The target is a BrnT family toxin from Anaerolineae.

Target sequence: MKKQKALKFHWEAQKAARNEDKYGVTFEVASSVFQDWHAVYFDDEEHSQNEKREMVIGRASDRRILTCFFTRTNDAVHIIAARLATHREKKEYADANNSRVIYQIK

Starting nanobody, numbered sequentially along the chain: QVQLVESGGGSVQAGGSLRLSCAASGSITYILGMGWYRQAPGKQRELVAAIAYNGVINYADFVKGRFTISRDNAKNTVYLQMNSLKPEDTAVYYCKARVLNFYPSSVPEHYWGQGTQVTVSS

Computed backbone of the complex, before any changes:
Amino acid sequence: MKKQKALKFHWEAQKAARNEDKYGVTFEVASSVFQDWHAVYFDDEEHSQNEKREMVIGRASDRRILTCFFTRTNDAVHIIAARLATHREKKEYADANNSRVIYQIK
Amino acid sequence: QVQLVESGGGSVQAGGSLRLSCAASGSITYILGMGWYRQAPGKQRELVAAIAYNGVINYADFVKGRFTISRDNAKNTVYLQMNSLKPEDTAVYYCKARVLNFYPSSVPEHYWGQGTQVTVSS
Repeated sequence: MKKQKALKFHWEAQKAARNEDKYGVTFEVASSVFQDWHAVYFDDEEHSQNEKREMVIGRASDRRILTCFFTRTNDAVHIIAARLATHREKKEYADANNSRVIYQIK
Repeated sequence: QVQLVESGGGSVQAGGSLRLSCAASGSITYILGMGWYRQAPGKQRELVAAIAYNGVINYADFVKGRFTISRDNAKNTVYLQMNSLKPEDTAVYYCKARVLNFYPSSVPEHYWGQGTQVTVSS
């Protein structure tokens, strides 16, 4: 029988502060997208030249649909940036989860 | 690698109850969540219920309080208690897990069980 490790989140405090100033999104709220069963994950090939960078689109605890950029470090998720999802990204989220989600995204 | 084994399916009369179980095993780093889907003949697979690593639960609208998802935190096992079953609940029920692995190769994985048949007679 295997024990599940608690999922850990890390970030640099200065990056979190700049992100909140620029986008109005705290990394605490951004980390909550990982609890969203409907979240959709992608490789961020545009920004993965020196490190494997990933992104997730999901509904955060404050009910906004966010895009969160992260890497995996040791045994944790390292959050790099987070912002509101774009219209195209909200469509990706809805399409991956079928048409019923579309009515709840504005 | 993750393996999901469903159990608890079977045949029951309308109004009856069944309890499904899904046990996850194998090389598991983090389970982001586990859930149940169902597929009736000629229909697309649809979400029934899911529970995230932090305990947040989602139910499909058709559940309407008849089904309860739960998790044994120690066993990587999820349960679906199905009450007040109707003939339209007849389907193959699949367990799904979303897993976050910390190896260099891959983005979070989706794993499916082989399914367990639920048949509800009128």

All structures and changes in binding described here come from prediction, not from measurement.

Round 1 tries P108->V in the binder's CDR3, where the proline rests against the target's Y41. Predicted affinity decreases, and the starting design remains the current lead. The variant has no reliable pose, so the cause is uncertain, but this version of the loop may depend on proline's rigidity to meet the tyrosine.

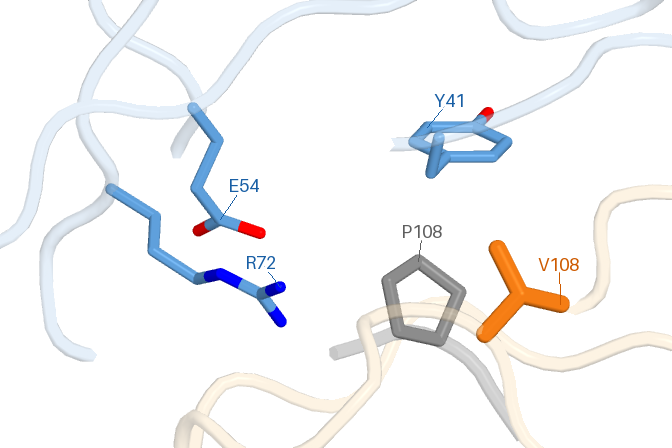
P108->V beside the target's Y41, E54 and R72, with the old side chain in gray, the new one in orange and target residues in blue. These views use one predicted model apiece and draw its polar contacts as dashes; the description keeps to bonds found in a majority of the models.

Round 2 combines A50->S + P108->N. A50, in CDR2, touches the target's W37, and P108 touches its Y41. The pair is expected to hurt and is dropped. No clear binding mode emerges. Both replacements put polar groups against aromatic rings, which could be costly, though neither is tested alone.

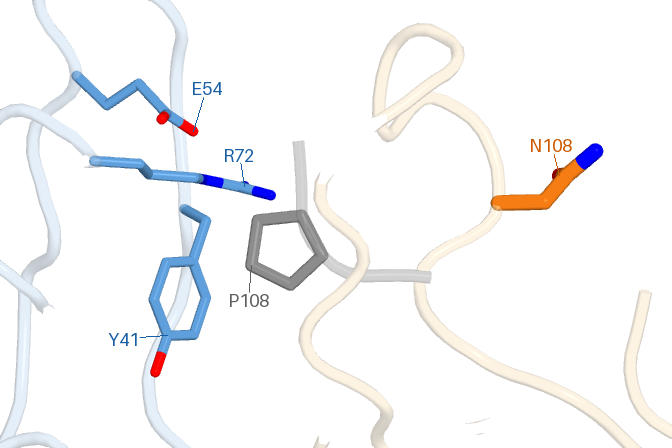
P108->N near the target's Y41, E54 and R72, with the variant laid onto the earlier pose.

Round 3 makes K96->S in CDR3, at a lysine that lies against the target's W37. The variant is a poorer predicted binder and is set aside. Its placement is uncertain, but serine is probably too short to cover the indole ring as lysine's long chain does.

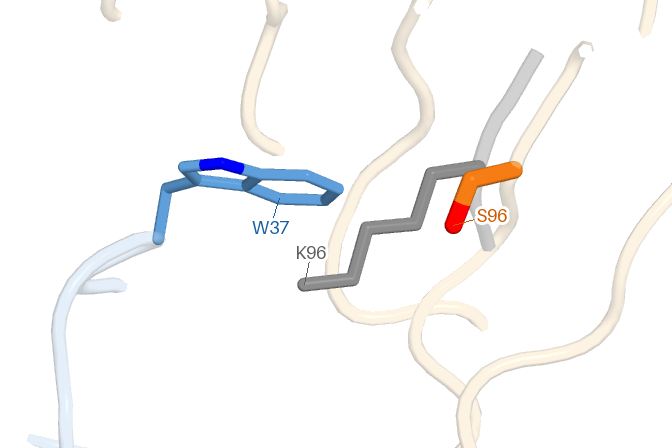
K96->S next to the target's W37.

In round 4, G35->K replaces a CDR1 glycine that only grazes the target's W37. It is predicted to bind worse, so the glycine stays. The model cannot settle on a pose; a long, charged side chain may crowd the space that the tryptophan occupies.

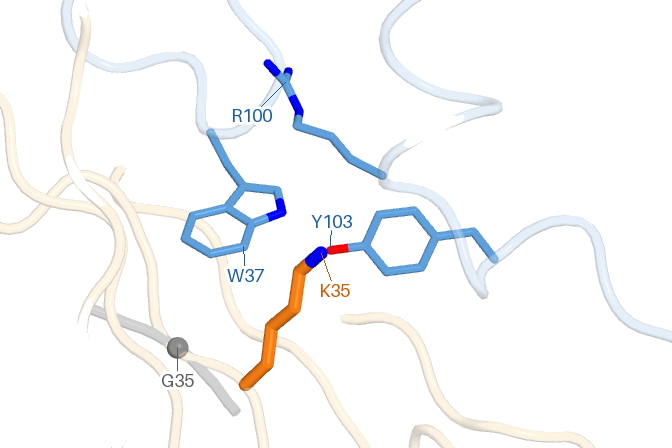
G35->K with the target's W37, R100 and Y103.

Round 5 brings together Y30->I + A52->M + R98->K. In CDR1, Y30 lies against the target's K5, A6, L7 and D75 and hydrogen-bonds to the D75 backbone. A52 in CDR2 touches the target's Q35, while R98 in CDR3 bonds to the backbone of its W37 and A39 and leans on W37 and Y41. Predicted affinity increases, making this the current lead.

I30 keeps only the L7 contact, M52 reaches W37 as well as Q35, and K98 still touches W37 and bonds to its backbone. The binder's S106 also gains a hydrogen bond to the target's D43. Extra nonpolar cover for the tryptophan may outweigh the lost contacts, but the replacements cannot be credited separately.

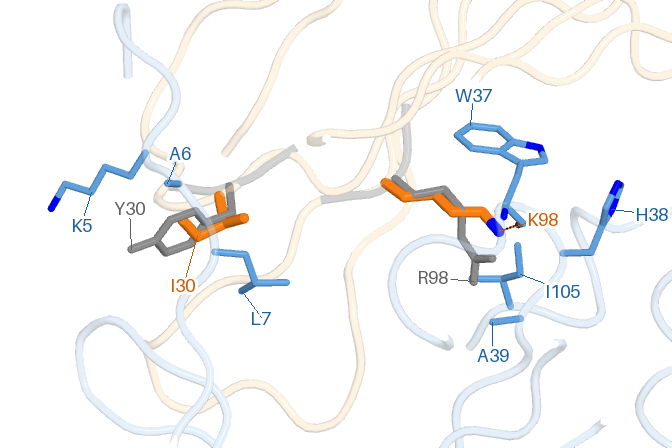
Y30->I and R98->K, with target residues including K5, L7, W37 and A39.

Round 6 tests I31->K + M52->R + V107->W. I31 in CDR1 contacts the target's Q4 and forms a backbone hydrogen bond with it, M52 covers Q35 and W37, and V107 in CDR3 brushes the target around Y41, E54 and R72. Predicted affinity decreases sharply, and all three are discarded. There is no dependable pose to inspect. Charges at two nonpolar positions, or the bulk of tryptophan in the loop, could be responsible.

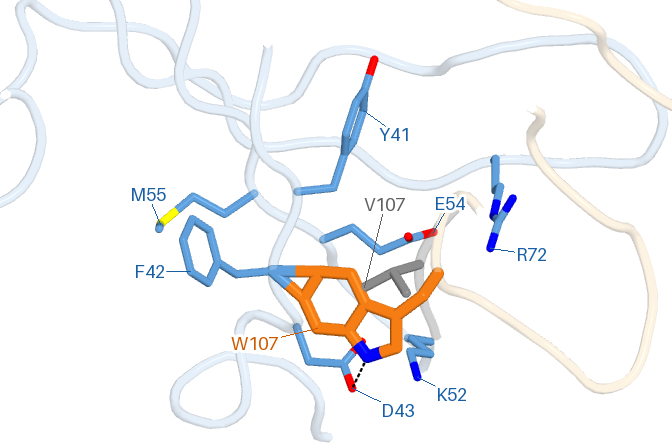
V107->W among target residues including Y41, D43, E54 and R72.

Round 7 pairs G35->L + S106->L. The glycine sits at the edge of the target's W37, while S106 hydrogen-bonds to the target's D43 and, through its backbone, to R72. This is a much poorer predicted binder, and the current lead stands. The complex is not confidently placed. Leucine cannot supply serine's hydroxyl, and a side chain at 35 may again be in the way.

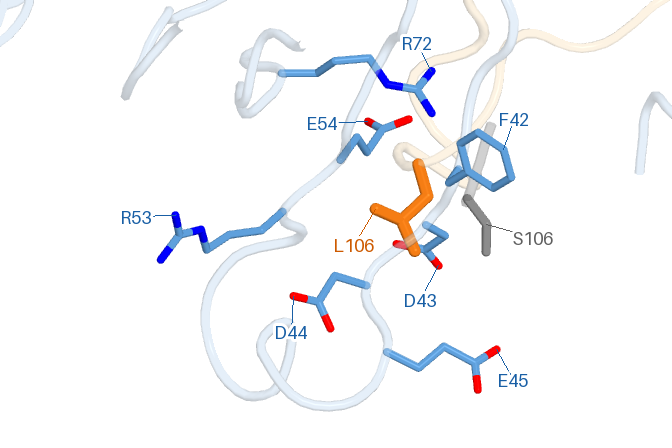
S106->L near the target's D43, E54 and R72, overlaid on the earlier pose.

Round 8 makes T29->D in CDR1, where the threonine has only glancing contact with the target's K5. The replacement is expected to help and joins the current lead. D29 lies against K5, forms a salt bridge with it and adds a hydrogen bond between the two backbones. The binder's I30 and Y53 gain contact with the target's A6, and Y53 also with Q4, while Y53's contact and N54's hydrogen bond with the target's Q35 are lost. The charge pairing probably helps anchor CDR1 to the target's N-terminal segment.

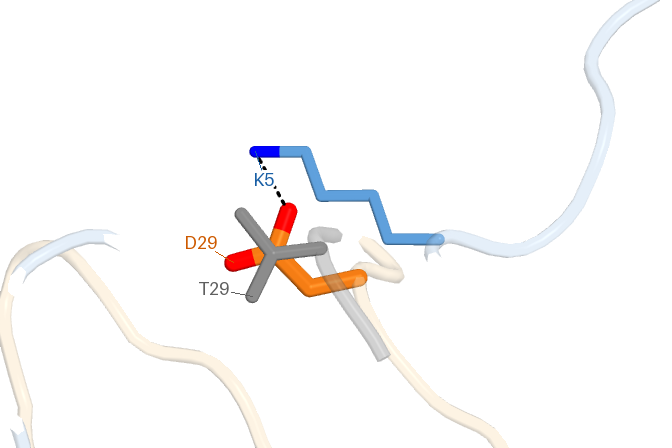
T29->D beside the target's K5.

Round 9 tries I30->S + F102->L + V107->L. I30 rests on the target's K5, A6 and L7. In CDR3, F102 meets the target's R72 and N74 to A76, and V107 meets its Y41 to D43. Predicted affinity is essentially unchanged, so the current lead is retained.

The pose shifts. S30 and L107 make no lasting contact, L102 loses R72, and D29 loses its salt bridge and backbone bond to K5. The binder's Y53 trades the target's L7 for K5, and its I28 picks up K2 and K3, which may offset the losses.

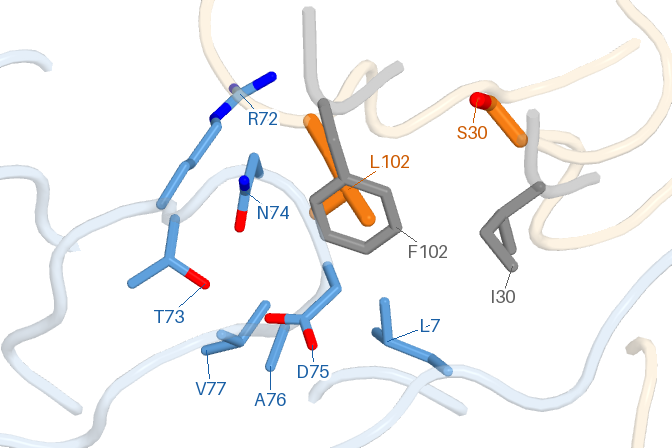
F102->L and I30->S, with target residues including L7, R72, N74 and D75.

Round 10 combines A50->E + K98->L + P108->L. A50 and K98 both touch the target's W37, K98 also bonds to the backbone of W37 and A39, and P108 sits on Y41. The variant is predicted to bind far worse and is not kept. Without a trustworthy pose the blame cannot be assigned, but glutamate brings a negative charge to the indole, and leucine at 98 has no side-chain hydrogen-bond donor.

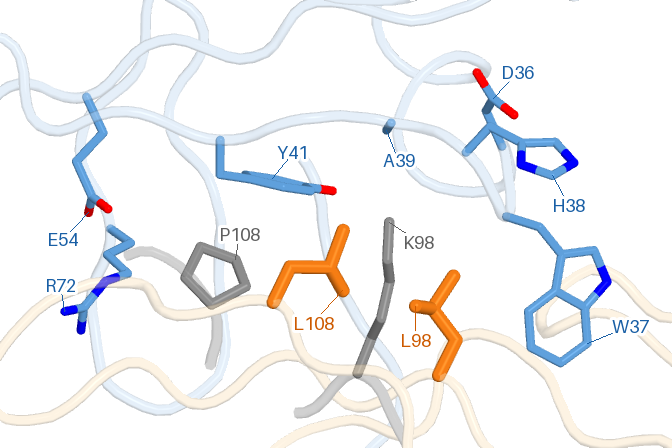
K98->L and P108->L, with target residues including W37, A39 and Y41.

In round 11 the replacements are I30->R + G33->A + L100->F. I30 contacts the target's K5 to L7, G33 in CDR1 skims its W37, and L100 in CDR3 lies against its R72. The set is expected to hurt badly and is dropped. No convincing complex is found. Arginine may be repelled by the target's K5, and either of the other enlarged side chains may not fit.

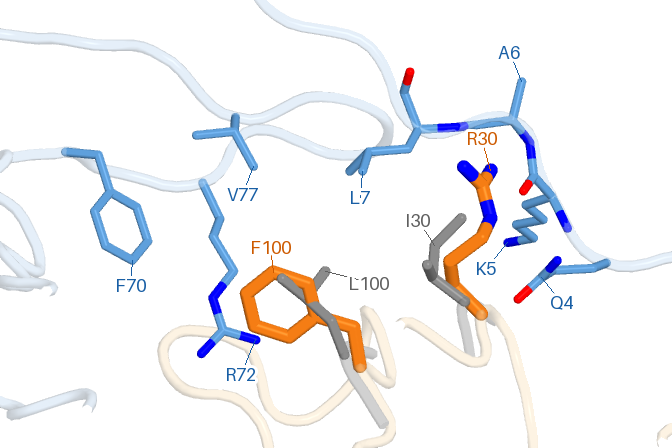
I30->R and L100->F near the target's K5, L7, F70 and R72, superposed on the earlier pose.

Round 12 tests A50->F + K98->N. Both original residues touch the target's W37, and the lysine bonds to the backbone of W37 and A39. The result is a better predicted binder and becomes the current lead. F50 lies against the tryptophan, and N98 keeps both the contact and the bond to the W37 backbone. The A39 bond goes, as does a contact between the binder's M52 and the target's D36. Phenylalanine plausibly offers the indole more surface while asparagine preserves the polar link, though only the pair is tested.

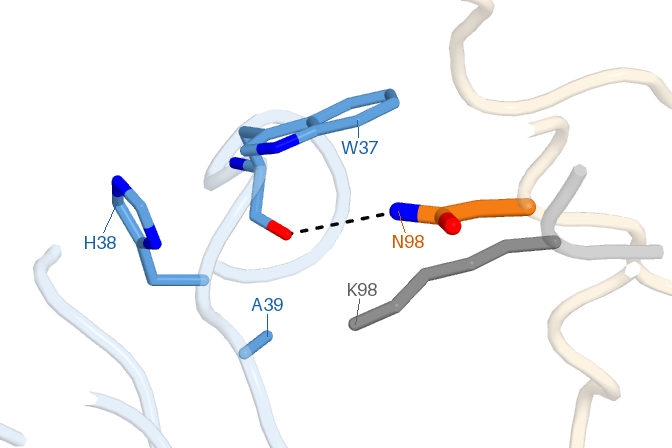
K98->N with the target's W37, H38 and A39.

Round 13 makes V107->P. The valine contacts the target's Y41 and F42 and forms a backbone hydrogen bond with its E54. Predicted affinity stays about level, and the replacement is not carried forward. P107 merely brushes the target's D43. The contacts do not explain why those losses cost so little.

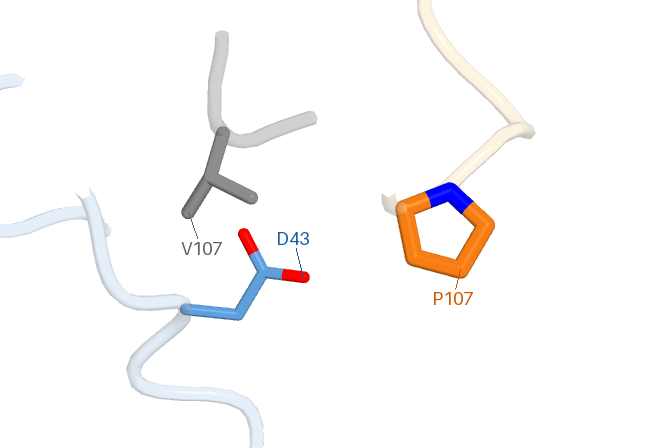
V107->P near the target's D43, with the old binder laid onto the new pose.

Round 14 tries G33->F + S106->Y + V107->I. G33 is just within reach of the target's W37, the S106 backbone bonds to its R72, and V107 engages Y41, F42 and E54. Predicted affinity decreases greatly, leaving the current lead in place. The pose is unresolved; aromatic rings at two positions that held very small residues may simply be too large.

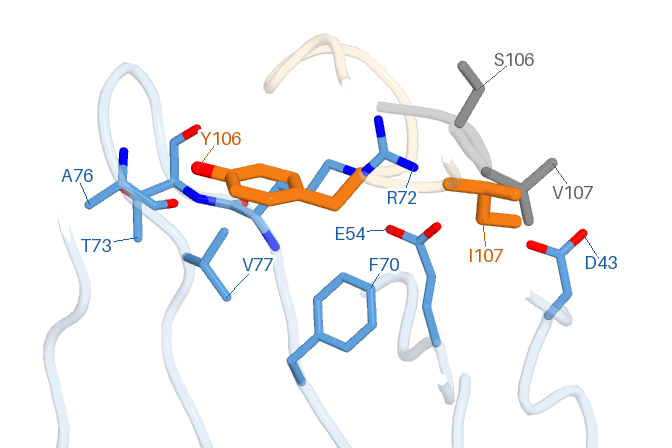
S106->Y and V107->I near the target's D43, E54, F70 and R72, laid onto the earlier pose.

Round 15 changes CDR3 with P104->S + V107->P + P108->V. P104 has no persistent target contact, V107 engages the target's Y41, F42 and E54, and P108 touches its Y41 and R72. This variant is predicted to bind better and takes over as the current lead.

S104 hydrogen-bonds to the target's R72 through both backbone and side chain. P107 nestles against Y41, E54, F70 and R72, and V108 keeps Y41. The binder's L100 moves from the target's R72 to F34, its Y103 gains a hydrogen bond to D75, and its F102 loses N74. On their own, in earlier leads, P108->V was expected to hurt and V107->P was neutral. The gain may therefore come from S104, from relocating the prolines together, or from both.

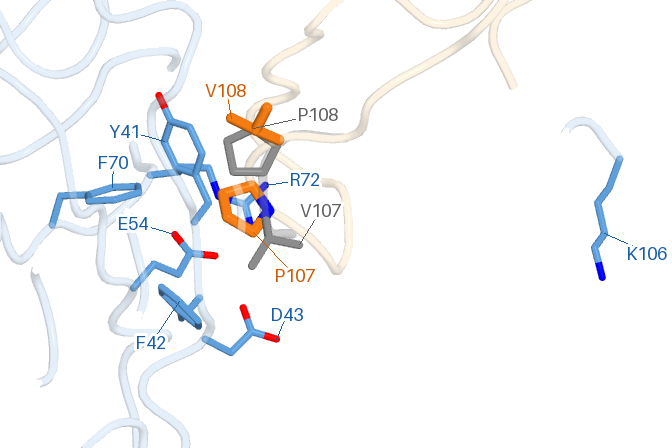
V107->P and P108->V, with target residues including Y41, E54, F70 and R72.

Round 16 combines I31->S + N98->I + S104->D. I31 contacts the target's Q4, N98 bonds to its W37 backbone, and S104 bonds to its R72. Predicted affinity decreases steeply, so none is kept. The model gives no reliable arrangement. Isoleucine cannot make asparagine's side-chain bond, and serine offers Q4 less surface. Aspartate might seem a match for R72, but its own effect cannot be separated here.

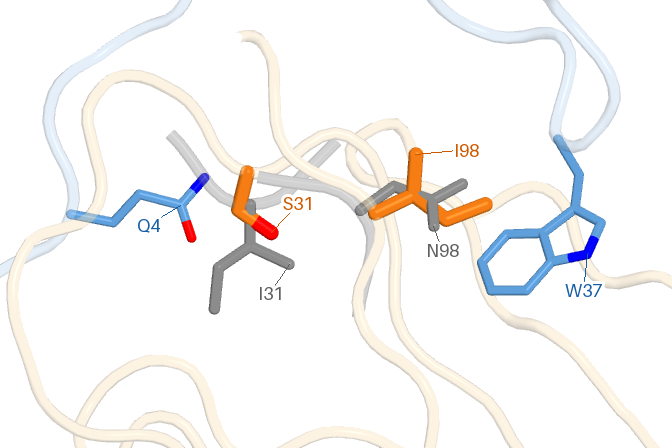
N98->I and I31->S beside the target's W37 and Q4, overlaid on the earlier pose.

The best design overall is the lead from round 15, carrying T29->D + Y30->I + A50->F + A52->M + R98->N + P104->S + V107->P + P108->V. It is predicted to bind far better than the start, with a confidently modelled interface.

Final sequence: QVQLVESGGGSVQAGGSLRLSCAASGSIDIILGMGWYRQAPGKQRELVAFIMYNGVINYADFVKGRFTISRDNAKNTVYLQMNSLKPEDTAVYYCKANVLNFYSSSPVEHYWGQGTQVTVSS

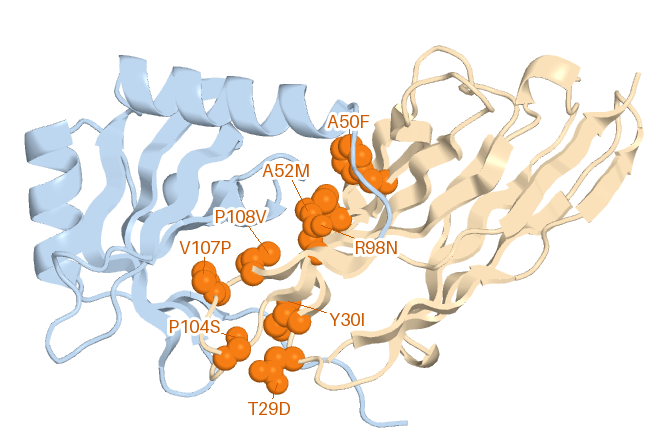
The final complex, with the target in pale blue, the binder in pale orange and side chains that differ from the start as orange spheres.

The predictions favor a binder that encloses the target's W37, using aromatic Y37 and F50 and the long chains of M52 and K96. Position 98 appears to need a hydrogen-bond donor for that tryptophan's backbone: arginine, lysine and asparagine all serve, whereas leucine and isoleucine occur only in much poorer predicted binders. At the target's N-terminal segment, the predictions favor an acidic residue at 29 to pair with K5. I30, I31 and Y53 cover Q4 to L7, although the contacts at 30 appear replaceable.

In CDR3, the favored arrangement has N101 and serines 104 to 106 hydrogen-bonding to the target's R72, largely through their backbones, and aromatic F102 and Y103 beside its D75. Compact, nonpolar P107 and V108 sit on the target's Y41 and are best treated as a set with S104.

The predictions argue against shortening K96, putting lysine at 35 or removing P108 with no other change to the loop. With less certainty, since these come only in combinations, they also disfavor other side chains in place of G33 or G35, charges at 50 or 52, basic residues at 30 or 31, and bulky residues at 106.